Shaping a minibinder against a pyruvate kinase C-terminal domain-containing protein

The target is a bacterial pyruvate kinase C-terminal domain-containing protein.

Target sequence: MMVKREIIFFKKPGASNTQATLEAVRERAKLLEIKKVVLATSSGETALKAVDLLKELDVKIIAVTLHAGTWKTYGEPDWDKVRQAENLGVKFLTATHTLMGNIGSAIREKFGGLPDSELIAHTLYCFSQGMKVAVEITVMAADANLISPEEEVIVIAGSDQGADTAIAVKPAYSTDFFDLKIREIIAMPR

Starting binder: SSRRRRIQAKILIYLLVYFAENVGFSDETVAEIRRRLIKFLENGKESISELIAYAQQVIREAFQ

Computed backbone of the complex, before any changes:
Amino acid sequence: MMVKREIIFFKKPGASNTQATLEAVRERAKLLEIKKVVLATSSGETALKAVDLLKELDVKIIAVTLHAGTWKTYGEPDWDKVRQAENLGVKFLTATHTLMGNIGSAIREKFGGLPDSELIAHTLYCFSQGMKVAVEITVMAADANLISPEEEVIVIAGSDQGADTAIAVKPAYSTDFFDLKIREIIAMPR
Amino acid sequence: SSRRRRIQAKILIYLLVYFAENVGFSDETVAEIRRRLIKFLENGKESISELIAYAQQVIREAFQ
Repeated sequence: MMVKREIIFFKKPGASNTQATLEAVRERAKLLEIKKVVLATSSGETALKAVDLLKELDVKIIAVTLHAGTWKTYGEPDWDKVRQAENLGVKFLTATHTLMGNIGSAIREKFGGLPDSELIAHTLYCFSQGMKVAVEITVMAADANLISPEEEVIVIAGSDQGADTAIAVKPAYSTDFFDLKIREIIAMPR
Repeated sequence: SSRRRRIQAKILIYLLVYFAENVGFSDETVAEIRRRLIKFLENGKESISELIAYAQQVIREAFQ
């Protein structure tokens, strides 16, 4: 039996696509009976928008920030927004990035070369910036025991801030990376 | 000298095929992606950065 699904393709990447990405996720989460949504957020703003747009659904939202070592360069989360989202049931995760911006990157900066995990990141970037981030935070959330390889989840990410990419995915732990399956692209920039 | 680079190029092609299959490209499209990437390597100009840039073009065209 065959199932047809539409993909929303945005003309340009970036945060201007956040509303449309979240709306597409709301409809796909209903269709696939998704119980958990993982999203990338820098400030917490995307988490608050997701809580509002997904409030009619009974879904658990996991919001993944940049790790603390990056905050000097990219800014820390807006803690008022984080607290507000936490009071509305969002679980925040701050941990080592599994593909890029980690020990491999430190080795590359000091000695050169290209770490194997960054090679994975570069293949995902061929799809979109948000695709790399979405797969990365999937593995982070699985390693943190916030999602399971036994379930299907929707994951939301973007190019800098906000959202422009969403996928349905079978999670995997980092040590089992090739068990991860991107099952559907819901939205992505062209 | 370039043994490590050739290994990384093979890994990159494997990963791109893996993700292309994941996202639902047909077997025919996946085979074409693989063929173009392998042919690019055979042209003898194959820094990892150049392969990555070409792969991005190939993936974008596959969505057209």

All structures and binding outcomes here are computed predictions, not measurements.

The first design makes the binder mutations F25D and Q56R. F25, in a loop, grazes target F127, while Q56 on helix 3 rests against target C126. The modelled interface deteriorates sharply, and no reliable pose emerges. A charge beside the ring of F127 may be costly, but the two mutations cannot be judged separately.

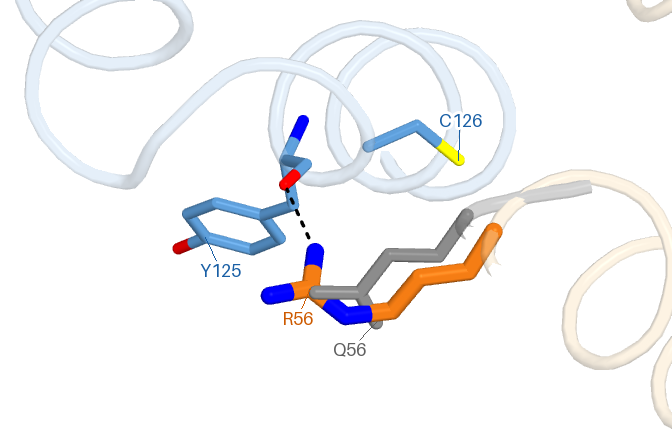
Q56R near target Y125 and C126, with the old side chain gray, the new one orange and target residues blue. Dashes in these pictures mark polar contacts in a single prediction; the text follows the consensus of the predictions, so the two can differ.

Again from the starting binder, the next design pairs F25D with F19M. F19 on helix 1 nestles among target I120, T123, L124, F127, F177 and I182. This design comes out far behind in the prediction and cannot be placed with confidence. Methionine may fill that hydrophobic patch less well than a ring, although F25D, shared with the previous design, could explain both results.

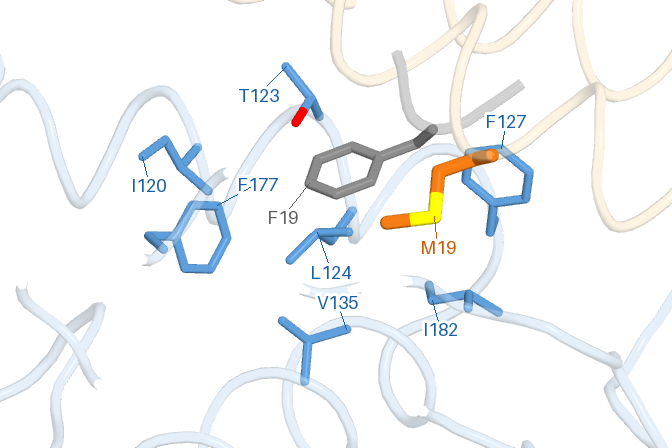
F19M among target I120, T123, L124, F127, F177 and I182.

A20G and V23I both alter helix 1, where A20 brushes target F127 and V23 sits against target F127, I182 and I185. The prediction puts the pair far behind the starting binder. I23 no longer reaches I182, and binder L15 and R60 lose contact with target L119 and the R190 backbone, respectively. Glycine may loosen the helix, or isoleucine may be too large here.

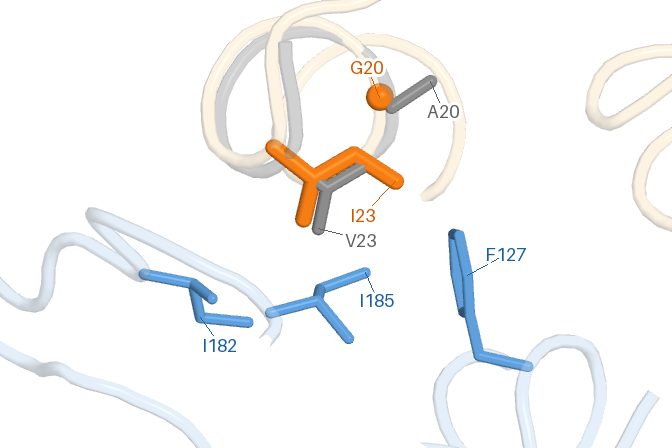
V23I and A20G beside target F127, I182 and I185.

Now take L15F, A20Y, N22M and I59V. On the target, L15 touches L119, I120, T123 and F178, A20 grazes F127, N22 hydrogen-bonds to the I182 backbone, and I59 meets C126 and F127. The modelled interface deteriorates greatly, with no dependable pose. The added rings plausibly crowd helix 1, and methionine cannot reproduce the hydrogen bond of asparagine.

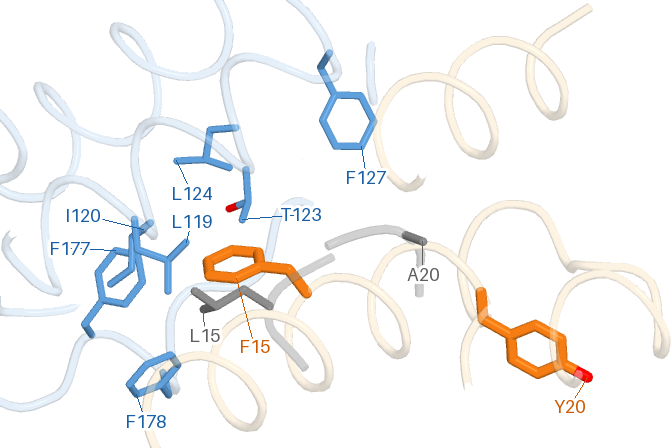
L15F and A20Y near target L119, T123, F127 and F178.

Q56H and I59V change helix 3, where Q56 contacts target C126 and I59 contacts target C126 and F127. The modelled interface improves, making this the best design so far, and both mutations carry forward. The new residues keep the same partners. On helix 1, however, R4 gains a salt bridge and Q8 a hydrogen bond to target D116, and L16 reaches target F127, while L15 and L16 leave target T123. The binder may settle slightly differently, but neither mutation can be credited alone.

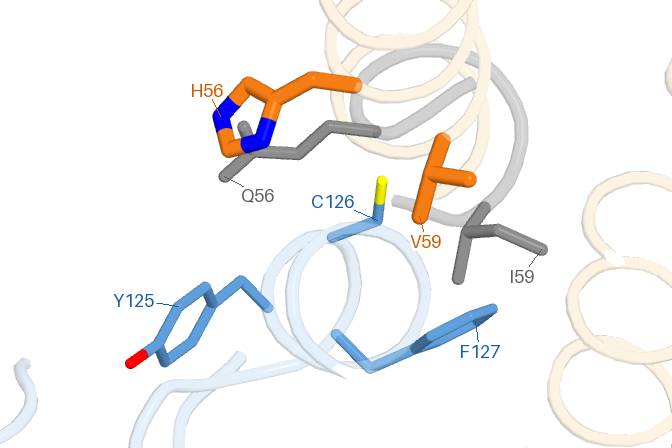
I59V and Q56H beside target Y125, C126 and F127.

The next design adds L12F, L16V, L41E and F63L. L12 touches target L119, L16 and F63 touch target F127, and L41 on helix 2 has no lasting target contact. The design comes out far behind in the prediction. F12 extends to target H122 and T123, but V16 shifts to T123 and L63 to target M188, both leaving F127. Valine may be too short at position 16, and a glutamate at 41 could disturb the binder's own fold.

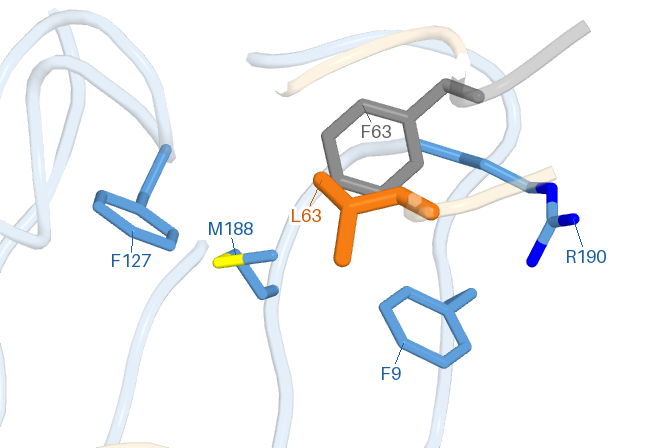
F63L with target F9, F127, M188 and R190.

Consider N22Q with R60Q. In the best design so far, N22 lies against target I182, and R60 hydrogen-bonds to the backbone of target C126 and F127. Here the modelled interface deteriorates. Q22 bonds to the backbone of target L180 and I182, but Q60 retains only the C126 bond, and binder R4 and Q8 let go of target D116. The local gain is perhaps outweighed by losses elsewhere.

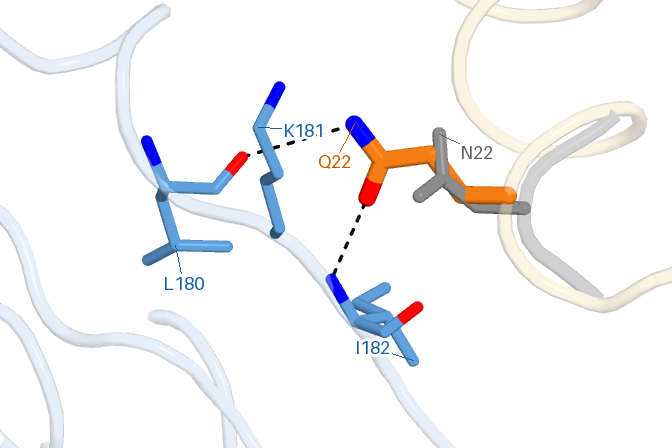
N22Q near target L180, K181 and I182, with the old binder laid onto the new pose.

R4K, L12H, L15T and A20E all lie along helix 1. R4 forms the salt bridge with target D116 and bonds to the backbone of target L114. L12 meets target L119, L15 leans on target I120, F177 and F178, and A20 touches target F127. The modelled interface deteriorates severely, leaving no trustworthy pose. Three nonpolar side chains have become polar or charged opposite a greasy surface, and burying them there would probably cost more than it returns.

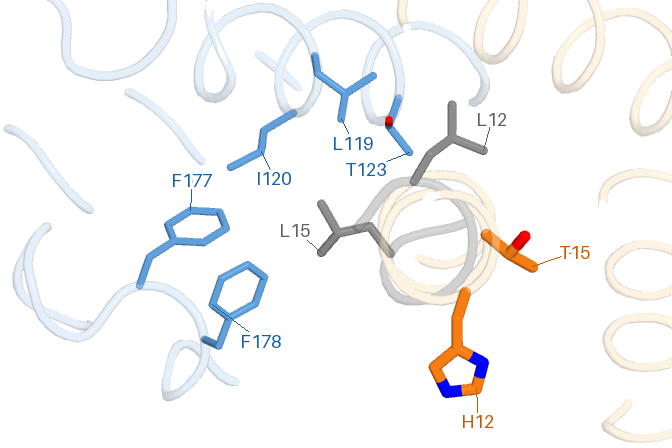
L15T and L12H near target L119, I120, T123, F177 and F178, with the variant laid onto the earlier design's pose.

Another design combines N22Q with F63L, replacing side chains that rest on target I182 and F127, respectively. In the prediction it falls behind the best design so far. Q22 again bonds to the target backbone at L180 and I182, and L63 moves to target M188. Binder Y18 loses its hold on I182, and Q8 its bond to target D116, so the new contacts may merely displace useful ones.

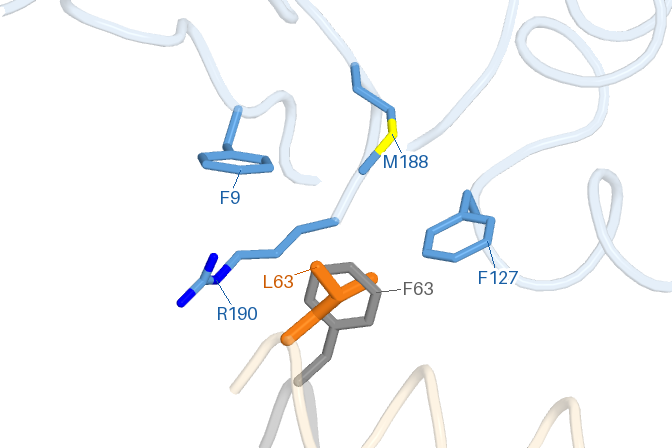
F63L beside target F9, F127, M188 and R190.

Next, I11K and L12F on helix 1 join N22Q and F63L. I11 and L12 both lie against target L119, while N22 touches target I182 and F63 touches target F127. This design comes out ahead in the prediction and becomes the best design so far, with all four mutations carried forward. K11 keeps the contact with L119 and adds a salt bridge to target D116, which binder R4 and Q8 release. Lysine suits such a border, since its carbon chain can lie on a leucine while its charged tip reaches an aspartate. F12 spreads over target L119, H122 and T123, Q22 touches target K181 and bonds to the I182 backbone, and L63 settles against target F9 and M188. Binder L15 and L16 also regain T123. Because N22Q and F63L fall behind as a pair, the difference lies with I11K and L12F, though their shares cannot be separated.

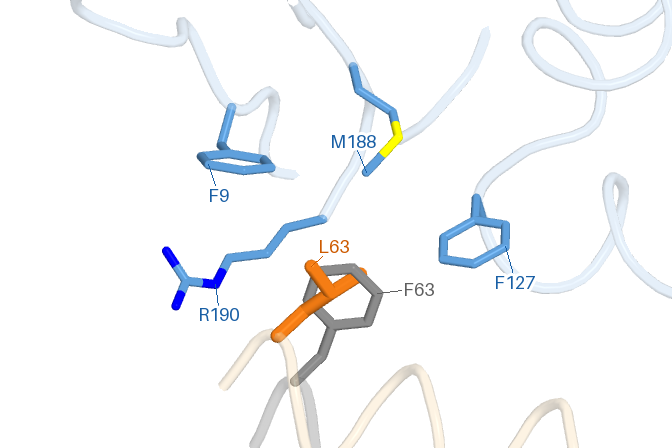
F63L near target F9, F127, M188 and R190.

From this base, F25N and L63E put polar groups in the loop and at the end of helix 3. F25 now rests on target F127, and L63 on target F9 and M188. The modelled interface deteriorates. N25 only skims F127, and E63 leaves both hydrophobic partners, holding target R190 through a backbone hydrogen bond. Binder R60 also loses its bonds to the backbone of target C126 and F127. The likely cost is the loss of nonpolar cover over this end of the site.

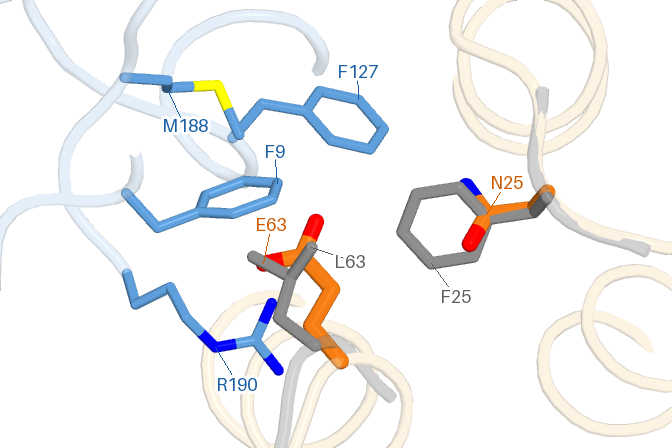
L63E and F25N with target F9, F127, M188 and R190.

In the design with A20S and K39R, the old A20 lightly touches target F127, and K39 on helix 2 makes no persistent contact with the target. The prediction is essentially unchanged, so neither mutation is kept. S20 brushes F127 as alanine does, and R39 finds no steady partner. Serine is presumably small enough to fit the same space.

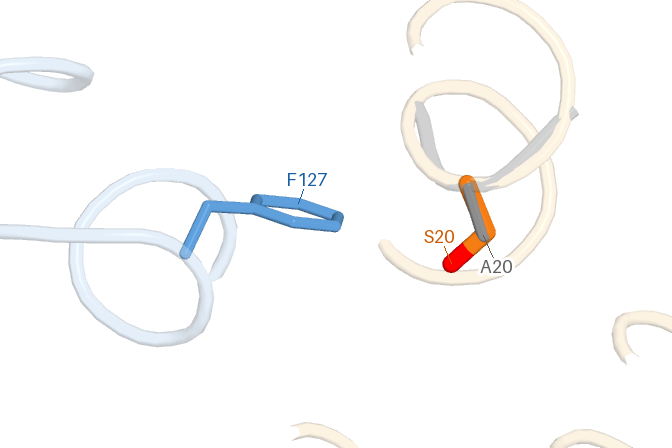
A20S beside target F127.

E21K reverses a charge on helix 1 at a residue with no stable target contact. It comes with R60Q, which replaces an arginine that bonds to the backbone of target C126 and F127 and lies against target R190. The pair comes out about level in the prediction, and the best design so far stands. This time Q60 keeps both backbone bonds, though it leaves R190, and binder L15 and H56 lose target T123 and Y125, respectively. An amide can apparently supply those bonds without a positive charge.

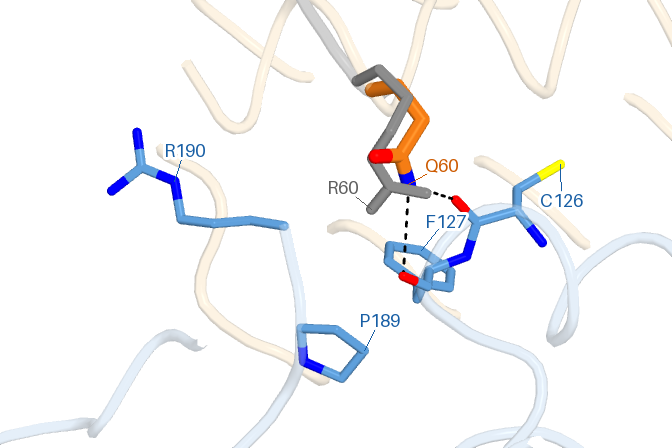
R60Q near target C126, F127, P189 and R190.

Now consider K11R, L16Y, A20Y and F25H. K11 pairs with target D116, L16 covers target T123, C126 and F127, and A20 and F25 both border F127. The design lands far behind in the prediction, with no credible placement on the target. Three of the mutations converge on the same target ring, and two bulky tyrosines there may keep helix 1 from seating. A20Y also appears in an earlier design without a reliable pose, but never alone.

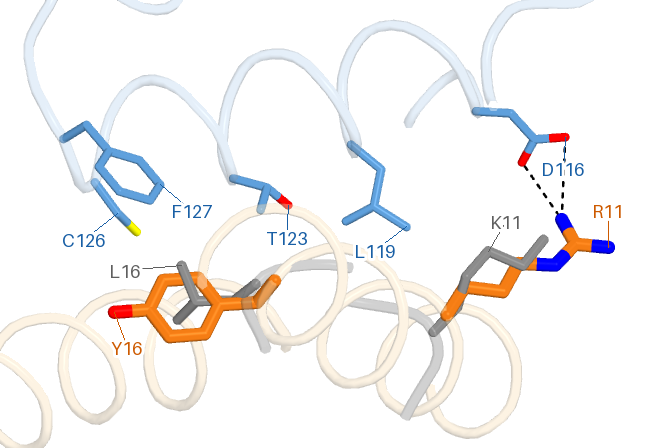
K11R and L16Y with target D116, L119, T123, C126 and F127.

I48L and R60Q sit near opposite ends of helix 3. I48 touches target L114 and L119, and R60 holds the backbone of target C126 and F127. The modelled interface neither improves nor deteriorates appreciably, and the mutations are not carried forward. L48 retains only L114, Q60 again makes both backbone bonds, and binder H56 leaves target Y125. The lost contacts seem to be of minor importance.

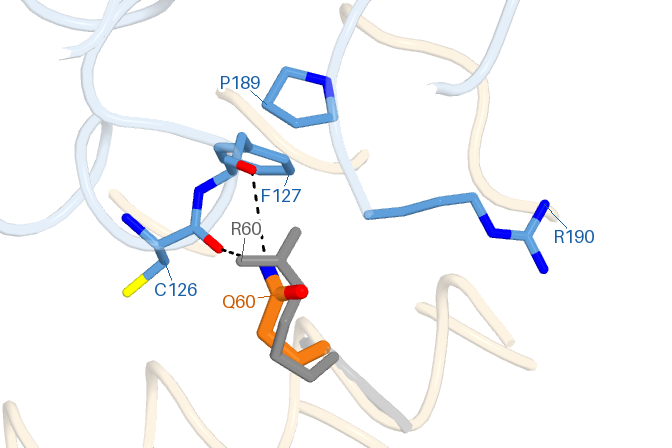
R60Q beside target C126, F127, P189 and R190.

The following design makes F12L, A20S, H56F and L63R. On the target, F12 spans L119, H122 and T123, A20 skims F127, H56 meets Y125 and C126, and L63 meets F9 and M188. The prediction places it behind the best design so far. S20 and F56 keep the same partners, but L12 reaches only L119. R63 exchanges its hydrophobic neighbours for contact with target R190 and bonds to the backbone of target F127 and P189, while binder R60 loses its bond to C126. The new hydrogen bonds probably do not repay the packing lost at positions 12 and 63.

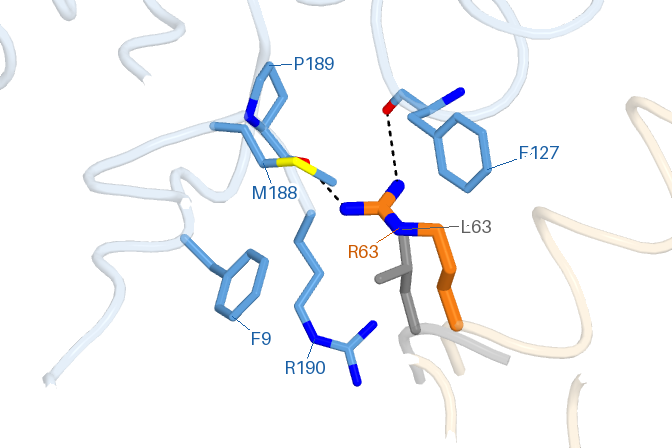
L63R with target F9, F127, M188, P189 and R190.

Take L15S, Y18W, V23K and R60F. L15 sits among target L119, I120, T123 and F178, and Y18 lies on F178 and bonds to its backbone. V23 touches target F127, I182 and I185, and R60 bonds to the target backbone at C126 and F127. The modelled interface deteriorates drastically, and the pose is too uncertain to interpret. Any of the four could contribute: serine would leave a gap, lysine brings charge to a hydrophobic patch, tryptophan lacks the tyrosine hydroxyl, and a phenylalanine side chain cannot make the bonds of arginine.

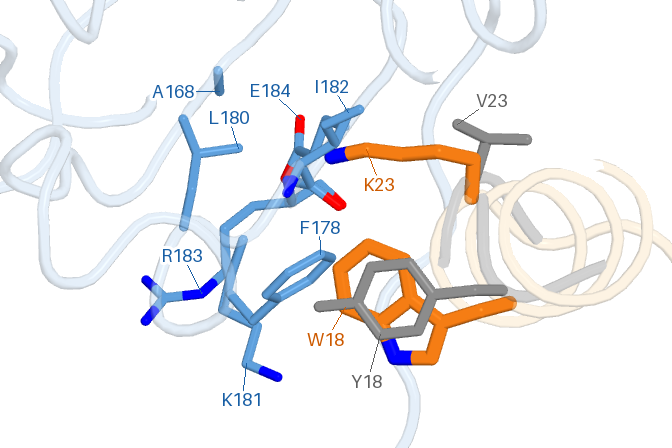
V23K and Y18W near target F178, L180, K181 and I182, with the variant laid onto the earlier design's pose.

F12Y, L16T, A20V and Q22L run along helix 1. F12 contacts target L119, H122 and T123, L16 contacts target T123, C126 and F127, A20 grazes F127, and Q22 bonds to the backbone of target I182. This combination comes out behind in the prediction. Y12 and V20 keep the old partners, but T16 trades its packing for a hydrogen bond to T123, and L22 touches I182 without bonding to it. Binder F25 also leaves F127. As with valine, a short branched side chain at position 16 may fail to span the surface that leucine covers.

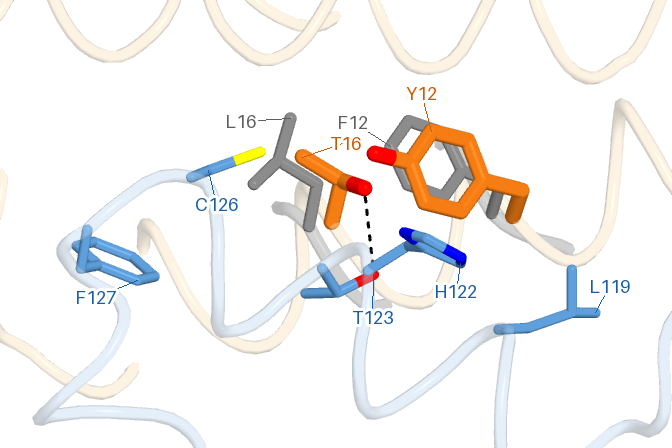
F12Y and L16T near target L119, H122, T123, C126 and F127.

The best design overall carries I11K, L12F, N22Q, Q56H, I59V and F63L. It comes out far ahead of the starting binder in the prediction, and its interface is modelled with confidence.

Final binder: SSRRRRIQAKKFIYLLVYFAEQVGFSDETVAEIRRRLIKFLENGKESISELIAYAHQVVREALQ

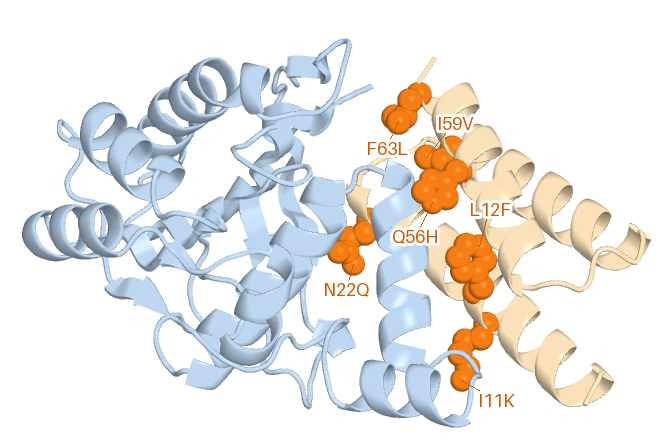
The whole final complex, with the target pale blue, the binder pale orange and the side chains that differ from the start as orange spheres.

Against this target, the predictions favor a hydrophobic stripe along binder helix 1. It has an aromatic ring at position 12 over target L119, H122 and T123, leucines at 15 and 16 around target T123, phenylalanine at 19 among target I120, L124, F127, F177 and I182, and valine at 23 beside target I182 and I185. Binder F25 and V59 add nonpolar cover at target F127, H56 rests on target Y125 and C126, and L63 reaches target F9 and M188.

Around that core, the favored design uses polar side chains with specific partners. Lysine at 11 pairs with target D116, and hydrogen-bond donors meet the target backbone: Q8 at L114, Y18 at F178, Q22 at I182, and arginine at 60 at C126 and F127, where glutamine does about as well in the final setting. Position 20 appears best kept small, as alanine or serine.

The predictions disfavor designs that put polar or charged residues at 15, 23, 25 or 63, shorten the side chain at 16, or add tyrosines at 16 or 20. Every mutation is tested in company, so these preferences are inferences, and a change that accompanies a loss in one combination can belong to a gain in another.